Antibody Fv designs against a Planctomycetota amidoligase

The target is an amidoligase enzyme from Planctomycetota, possibly a single domain of it: MHANDIAFGIEIETHMPGNDRTPIGGYHNGLPVAWLPAGCKAERDGSIRTPAGRKPCEFVSPVLRGREGLQSVETAVDAIKDRGARVNESCGLHYAVMTIMWSR

The starting antibody Fv has these heavy-chain and light-chain sequences: VH: EVKLVESGGGLVQPGGSLRLACATSGFTFSDYMMSWVRQPPGKALEWLGFIFNKYNDETTEYSASVKGRFTISRDNSQSSLYLQMNTLRAEDSATYYCARISSTSKGAFDYWGQGTLVTVSA VL: DIVMTQSPSSLAVSAGEKVTMNCKSSQSLQDTYNSKTRLAWYQQKPGQSPKLLIYWASTRASGVPDRFTGSGSGTDFALTISSVQAEDLAVYYCKQHYNGFTFGGGTKLEIK

Predicted complex (target, then binder):
């Protein structure tokens, strides 16, 4: 198994500044994030609780592969942090590593 | 102890309107997403819609079957959930349940009320 | 719209027997990145409101007896009761919450 055979992705639960204008999608139905790598989306998440002046936002990567995929994660995480995203005890980080198979 | 109690059901003519309420206690209501589900007599459960918690501006989403006719709202100061039903039809006759959406599961209904019966006479 | 299909529509077994009922979704219910499947099972006893049994396809809700086991992934799911008790007389519903929320048609369990 080579590294390029591995697909993966991440979901990052955060809270953002309340005045951030990023469009945020609905339940499990994200909207594109213009300031993140292509395919990244933002959606609402009912499990996130936020301090006053903040709002929940879950960022979801597309399916990523190999070294380019890892670089996209790093770029996305840096951009999310620089945009003012924070986490608290109600926020989770989720990820999966997948092997791409020729089965159905 | 988490409790949900529906009220406001009854007999209504086709084309009429009815407002259901769900009084809650035993949890911080404003932290939770809430849902309405109905069940015609002898039939399967049917999801109607949900409303987000206060952190997500209490936005709503609906099933296609009721979108445009039913409106879900909440009053966090009274720990209460509401269903406004307009343009009622015979197929809307059912027992109506309110349910709390679990944060842990992000979508499972972990507590349900006992239901209130709505009969739309044809 | 995600269609949920349950089978059989009804069945009857003797107390102490093992029973398995099935639920199939028209598309995968697995979250891409958290290894969880947005599928829950509910029990509705006669004259009662539904009760959550299983969430994330296989996690028992609090207070649910060990004899209830959820299994499956992707599009094919099952609820197994390892030794049916008289109080398990109910209709069992699966429900997806991947996109929109959809219940299956239910499986009615009767005890001979």
């Amino acid at each position: 198994m080579h590294a390029n055979d591995i697909a993966f992705g991440i979901e990052i639960e955060t809270h953002m500044p309340g005045n951030d204008r990023t469009p945020i999608g609905g339940y499990h139905n994200g909207l594109p994030v213009a300031w993140l790598p292509a395919g990244c989306k933002a959606e609402r998440d009912g499990s996130i609780r936020t301090p006053a002046g903040r709002k929940p936002c879950e960022f979801v990567s597309p399916v990523l592969r190999g070294r380019e995929g890892l670089q996209s994660v790093e770029t996305a995480v840096d951009a999310i942090k620089d945009r003012g995203a924070r986490v608290n005890e109600s926020c989770g980080l989720h990820y999966a590593v997948m092997t791409i198979m020729w089965s159905r | 102890e988490v409790k949900l109690v529906e009220s406001g059901g009854g007999l209504v003519q086709p084309g009429g309107s009815l407002r259901l309420a769900c009084a809650t206690s035993g949890f911080t209501f404003s932290d939770y997403m809430m849902s309405w589900v109905r069940q015609p007599p002898g039939k399967a459960l049917e999801w109607l819609g949900f409303i987000f918690n206060k952190y997500n501006d209490e936005t709503t989403e609906y099933s296609a079957s009721v979108k445009g006719r039913f409106t879900i709202s909440r009053d966090n100061s009274q720990s209460s959930l509401y269903l406004q039903m307009n343009t009622l039809r015979a197929e809307d006759s059912a027992t109506y349940y309110c349910a709390r959406i679990s944060s842990t599961s992000k979508g499972a209904f972990d507590y349900w009320g006992q239901g209130t019966l709505v009969t739309v006479s044809a | 719209d995600i269609v949920m299909t349950q089978s059989p529509s009804s069945l009857a077994v003797s107390a102490g027997e093992k029973v398995t009922m099935n639920c199939k979704s028209s598309q995968s219910l697995q979250d891409t990145y958290n290894s969880k499947t947005r599928l829950a099972w509910y029990q509705q006893k006669p004259g009662q409101s539904p009760k959550l049994l299983i969430y994330w396809a296989s996690t028992r809700a609090s207070g649910v007896p060990d004899r209830f086991t959820g299994s499956g992934s992707g599009t094919d799911f099952a609820l197994t009761i390892s030794s049916v008790q008289a109080e398990d007389l109910a209709v069992y519903y699966c429900k997806q919450h991947y996109n929109g929320f959809t219940f299956g048609g239910g499986t009615k369990l009767e005890i001979k």

The site spans two target loops, G26 to H28 and D45 to T50, and neighboring strands that carry the acidic E11, E13 and E58. Target Y27 sits among heavy-chain F50 and F52 and light-chain R38 and F101. The heavy chain also covers the stretch from R44 to T50, while light-chain CDR-L1 reaches the strand around G9.

All structures here are computed, as is every verdict on whether a change strengthens, weakens or maintains binding. Residues are numbered sequentially along each chain, not by an antibody scheme. Each design is built on and compared with the incumbent, the best design so far, initially the starting Fv.

Heavy-chain D31S ranks worse than the incumbent. This CDR-H1 aspartate only grazes target G46 and R49, and the serine design yields no reliable model of the complex. Losing a negative charge near R49 may matter, but such marginal contacts do not establish the cause.

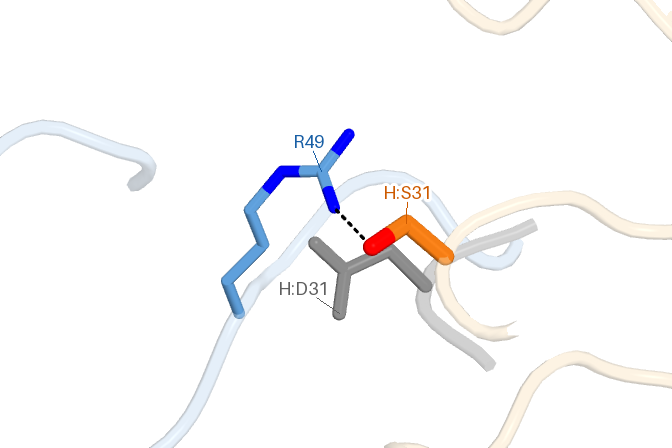
Heavy-chain D31S near target R49, with the old side chain in gray, the new one in orange and target residues in blue. Here and below, any dashes link polar atoms that lie close in one sampled model; only those that persist from model to model count as bonds in the text.

Light-chain R38Y/F101T is expected to be a much weaker binder. R38 in CDR-L1 hydrogen-bonds to target Y27 and lies against H28, while F101 in CDR-L3 packs against Y27. The variant cannot be placed with confidence. Altering two partners of Y27 at once plausibly disrupts its pocket, though the blame cannot be divided between them.

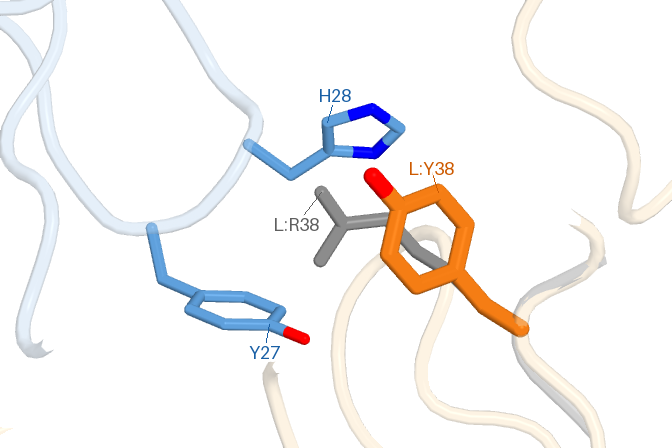
Light-chain R38Y beside target Y27 and H28, overlaid on the incumbent's pose.

Light-chain F101R is predicted to destabilize the complex severely. A flexible, charged side chain replaces the phenyl ring against target Y27, and no dependable binding mode emerges. Arginine can stack on aromatic rings, but it is costly to shield from water and probably suits this position poorly.

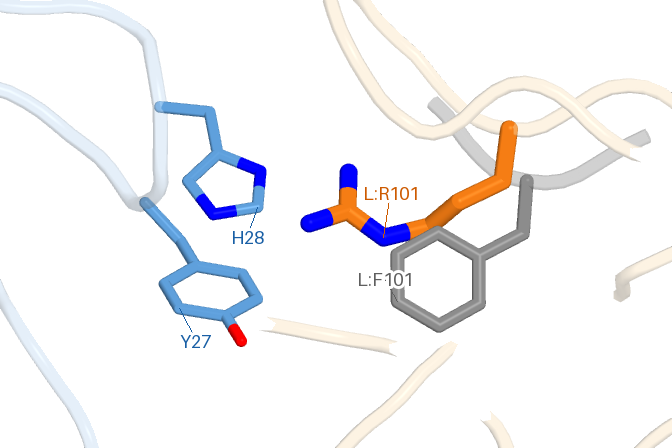
Light-chain F101R with target Y27 and H28.

Heavy-chain F52H ranks far worse. In CDR-H2, F52 rests against target Y27 and R44, and with histidine there the fit becomes uncertain. Histidine is also aromatic, but smaller and more polar, which suggests that the size and hydrophobic face of phenylalanine count.

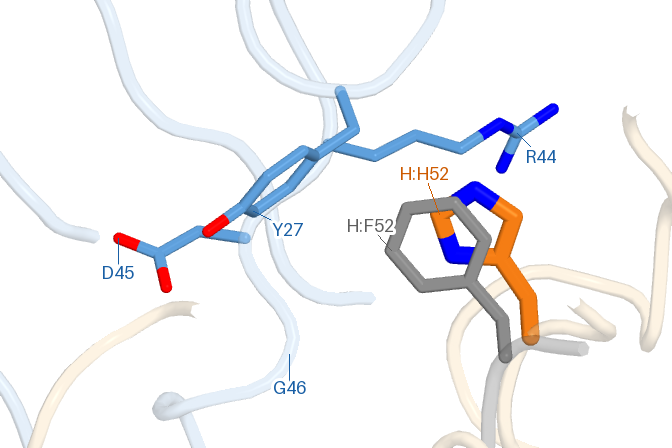
Heavy-chain F52H among target Y27, R44, D45 and G46.

Light-chain F101M is expected to reduce affinity sharply. Methionine keeps a nonpolar side chain where the ring meets target Y27, yet gives no trustworthy pose. Taken with the arginine result, this implies that the position needs a flat, rigid ring and that hydrophobicity alone is insufficient.

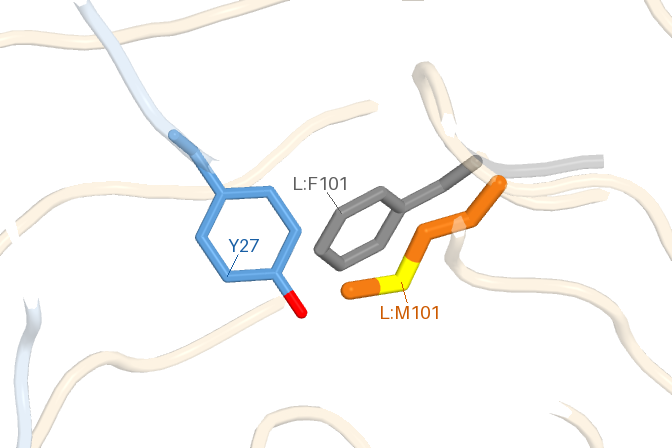
Light-chain F101M next to target Y27.

Heavy-chain K106H is predicted to be very harmful. From CDR-H3, K106 forms salt bridges with target E13 and D45, and its backbone hydrogen-bonds to Y27. The histidine design has no well-defined placement. Being shorter and mostly uncharged at neutral pH, histidine probably cannot satisfy this acidic patch.

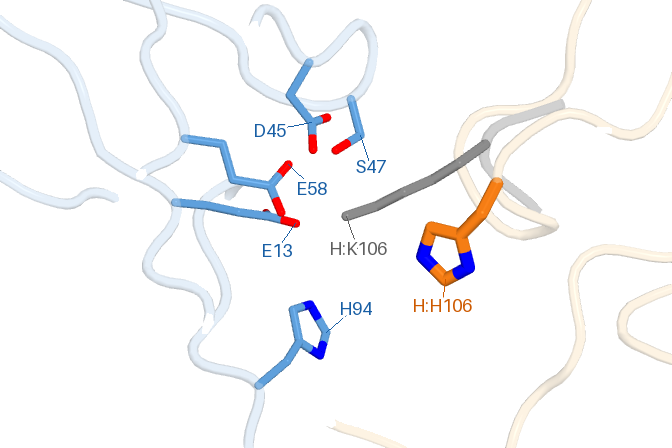
Heavy-chain K106H, overlaid on the incumbent's pose, with target E13, D45, S47, E58 and H94.

Light-chain Y33F is predicted to be harmless, ranking about level with the incumbent. The CDR-L1 tyrosine lies across target G9, I10, E11 and V60 and hydrogen-bonds to the backbone of P62 and V63. Phenylalanine gives up those bonds but packs against G9, E11 and V60 through V63, while its backbone pairs with that of Y95 and A96. The hydroxyl appears dispensable, though removing it brings no gain and Y33 stays.

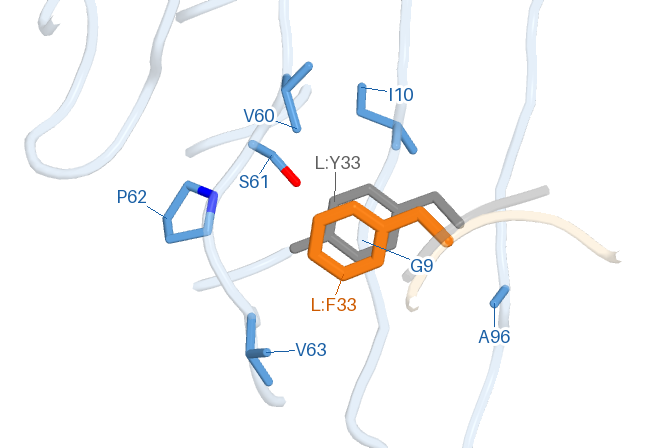
Light-chain Y33F with target G9, I10, V60 to V63 and A96.

Light-chain Y33L also ranks about the same. Leucine packs only against target G9 and A96, without the tyrosine's hydrogen bonds or its reach to V60. That so much contact can go with little effect suggests this position contributes modestly. The starting Fv remains the incumbent.

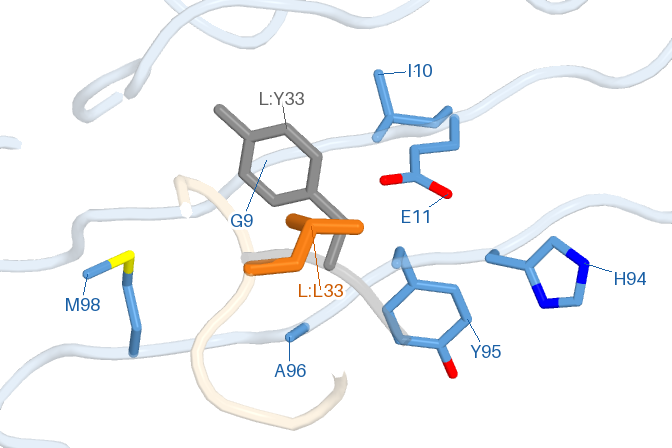
Light-chain Y33L near target G9, I10, E11 and H94 to A96.

Heavy-chain Y55F with light-chain R38Y is expected to be a far weaker binder. Y55 in CDR-H2 lies against target R49, T50 and P56, and phenylalanine would keep the ring, whereas R38Y removes the charged group beside Y27 and H28. No convincing complex is modelled. R38Y is the likelier suspect, being more drastic and shared with an earlier poor design, but neither change is tested alone.

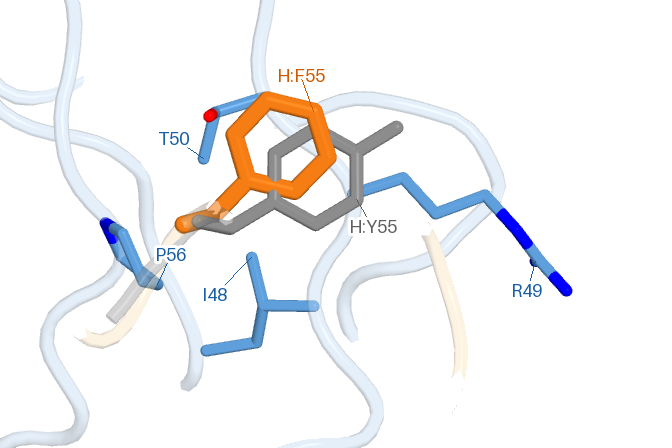
Heavy-chain Y55F with target I48, R49, T50 and P56.

Heavy-chain F52R/Y55W is predicted to destabilize the complex greatly. The first change puts a positive charge where a phenyl ring meets target Y27 and R44, and the second enlarges the ring against R49, T50 and P56. With the binding mode unresolved, repulsion from R44 and crowding by tryptophan are both only possibilities.

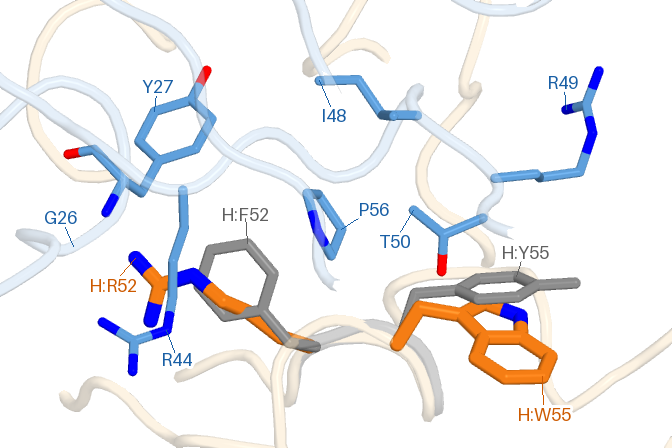
Heavy-chain F52R/Y55W, overlaid on the incumbent's pose, with target Y27, R44, R49, T50 and P56.

Light-chain R38Q/H97V ranks far below the incumbent and has no reliable pose. Glutamine can still hydrogen-bond, but lacks arginine's reach and charge beside target Y27 and H28. H97 in CDR-L3 bonds to Y27 through its backbone, which valine could do in principle, although a branched side chain might shift the loop. Either change could be responsible.

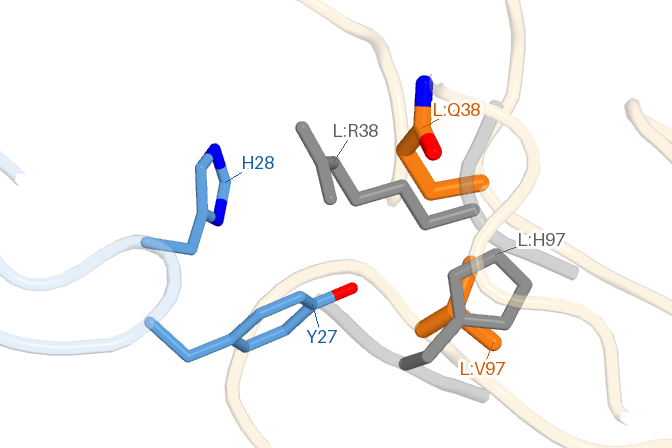
Light-chain R38Q/H97V, overlaid on the incumbent's pose, beside target Y27 and H28.

Heavy-chain N53T/S103R is expected to enhance affinity and becomes the incumbent. In CDR-H2, N53 hydrogen-bonds to the backbone of target G46, which threonine only brushes. In CDR-H3, S103 simply packs against target S47, whereas arginine also hydrogen-bonds to its backbone and extends along R49, despite the like charges. Elsewhere, heavy-chain D31 settles against R49 and heavy-chain K106 against D45 and S47, while heavy-chain N56 loses its contacts with R44 and D45. Fuller coverage of this target loop may explain the gain, but neither change can be credited separately.

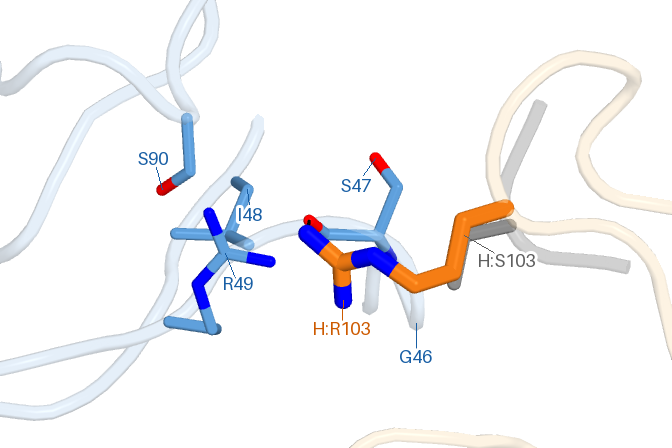
Heavy-chain S103R along target G46, S47, I48 and R49.

Heavy-chain T53E is predicted to be helpful and is carried forward with R103 as the new incumbent. Glutamate packs against target G46, which threonine scarcely reaches, and makes no salt bridge itself. Around it, heavy-chain F52 gains contact with D45, heavy-chain N56 returns to R44, and heavy-chain K106 adds a salt bridge with E58, while light-chain H97 loses a hydrogen bond to Y27. The benefit may come from better seating of the surrounding loops more than from the charge.

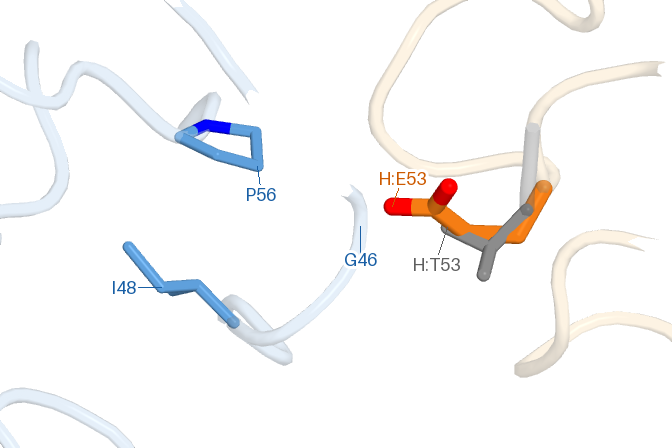
Heavy-chain T53E with target G46, I48 and P56.

Heavy-chain F52L/N56T is expected to reduce affinity substantially. In the incumbent, F52 spans target Y27, R44, D45 and G46, but leucine retains only R44. N56 bonds to R44 through its backbone and packs against R44 and P56, whereas threonine merely skims G18. Heavy-chain Y55 also leaves R49 and T50, and heavy-chain R103 loses its packing on R49. New contacts with Y27 and H28 elsewhere apparently do not offset this loosening of CDR-H2, to which both changes may contribute.

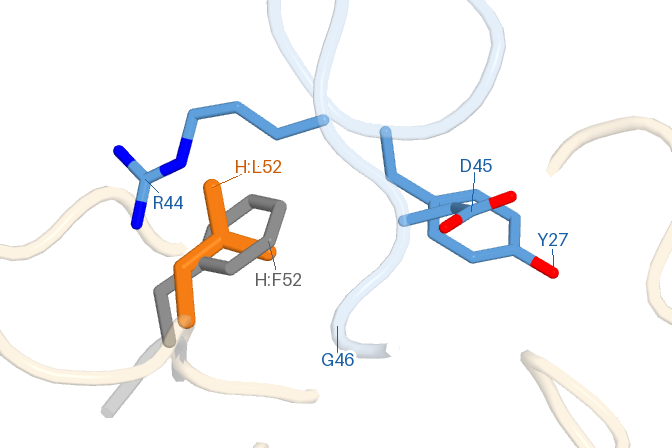
Heavy-chain F52L among target Y27, R44, D45 and G46.

Light-chain N34G/R38H ranks much worse. In CDR-L1, N34 packs against target H94, a contact that glycine nearly abolishes. R38 in the incumbent hydrogen-bonds to Y27, packs against H28 and forms a salt bridge with D45, and histidine keeps only the H28 packing. Heavy-chain K106 loses a salt bridge with E11, and light-chain D31 comes close to that like-charged residue, although heavy-chain D31 gains a salt bridge with R49. Poorer charge pairing is a plausible cause, but glycine may also loosen the loop.

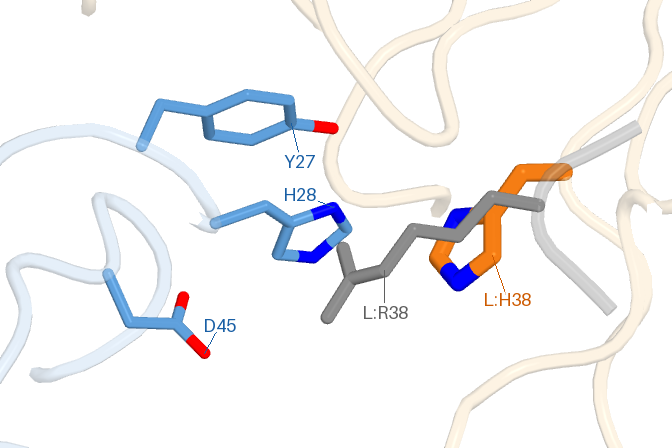
Light-chain R38H with target Y27, H28 and D45.

The best design overall carries heavy-chain N53E/S103R relative to the start, with the light chain unchanged. It ranks far better than the starting Fv, and its predicted interface is moderately confident. Its sequences are: VH: EVKLVESGGGLVQPGGSLRLACATSGFTFSDYMMSWVRQPPGKALEWLGFIFEKYNDETTEYSASVKGRFTISRDNSQSSLYLQMNTLRAEDSATYYCARISRTSKGAFDYWGQGTLVTVSA VL: DIVMTQSPSSLAVSAGEKVTMNCKSSQSLQDTYNSKTRLAWYQQKPGQSPKLLIYWASTRASGVPDRFTGSGSGTDFALTISSVQAEDLAVYYCKQHYNGFTFGGGTKLEIK

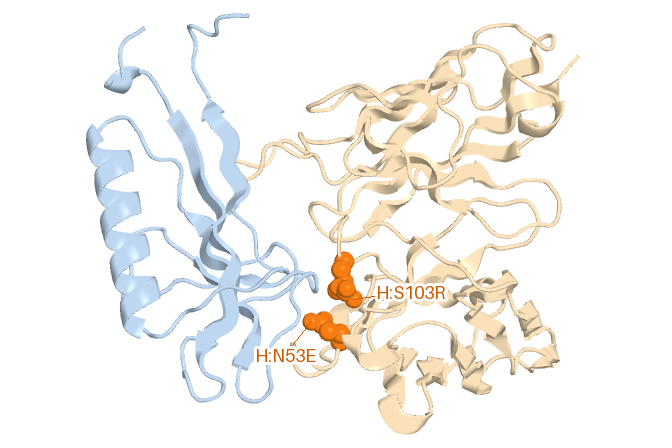
The whole final complex, with the target in pale blue, the binder in pale orange and the side chains that differ from the start as orange spheres.

The predictions favor a binder that surrounds target Y27 with large aromatic rings. Keep phenylalanine at heavy-chain 52, where even histidine fares poorly, and at light-chain 101, where arginine and methionine do. The acidic patch of target E11, E13, D45 and E58 appears to need a long, positive side chain, supplied by heavy-chain K106. Light-chain R38, which links Y27, H28 and D45, is also worth keeping: every design replacing it ranks far worse, though always alongside a second change.

Along target G46 to R49, the predictions favor glutamate at heavy-chain 53, arginine at heavy-chain 103 (tested only with position 53 also changed) and aspartate over serine at heavy-chain 31. Heavy-chain Y55 and N56 and light-chain N34 and H97 are altered only in pairs, so their individual requirements remain open. Light-chain 33 accepts phenylalanine or leucine in the starting design without predicted benefit. Above all, avoid trading away the rings around Y27 or the positive charges facing the acidic patch, even for seemingly conservative substitutes.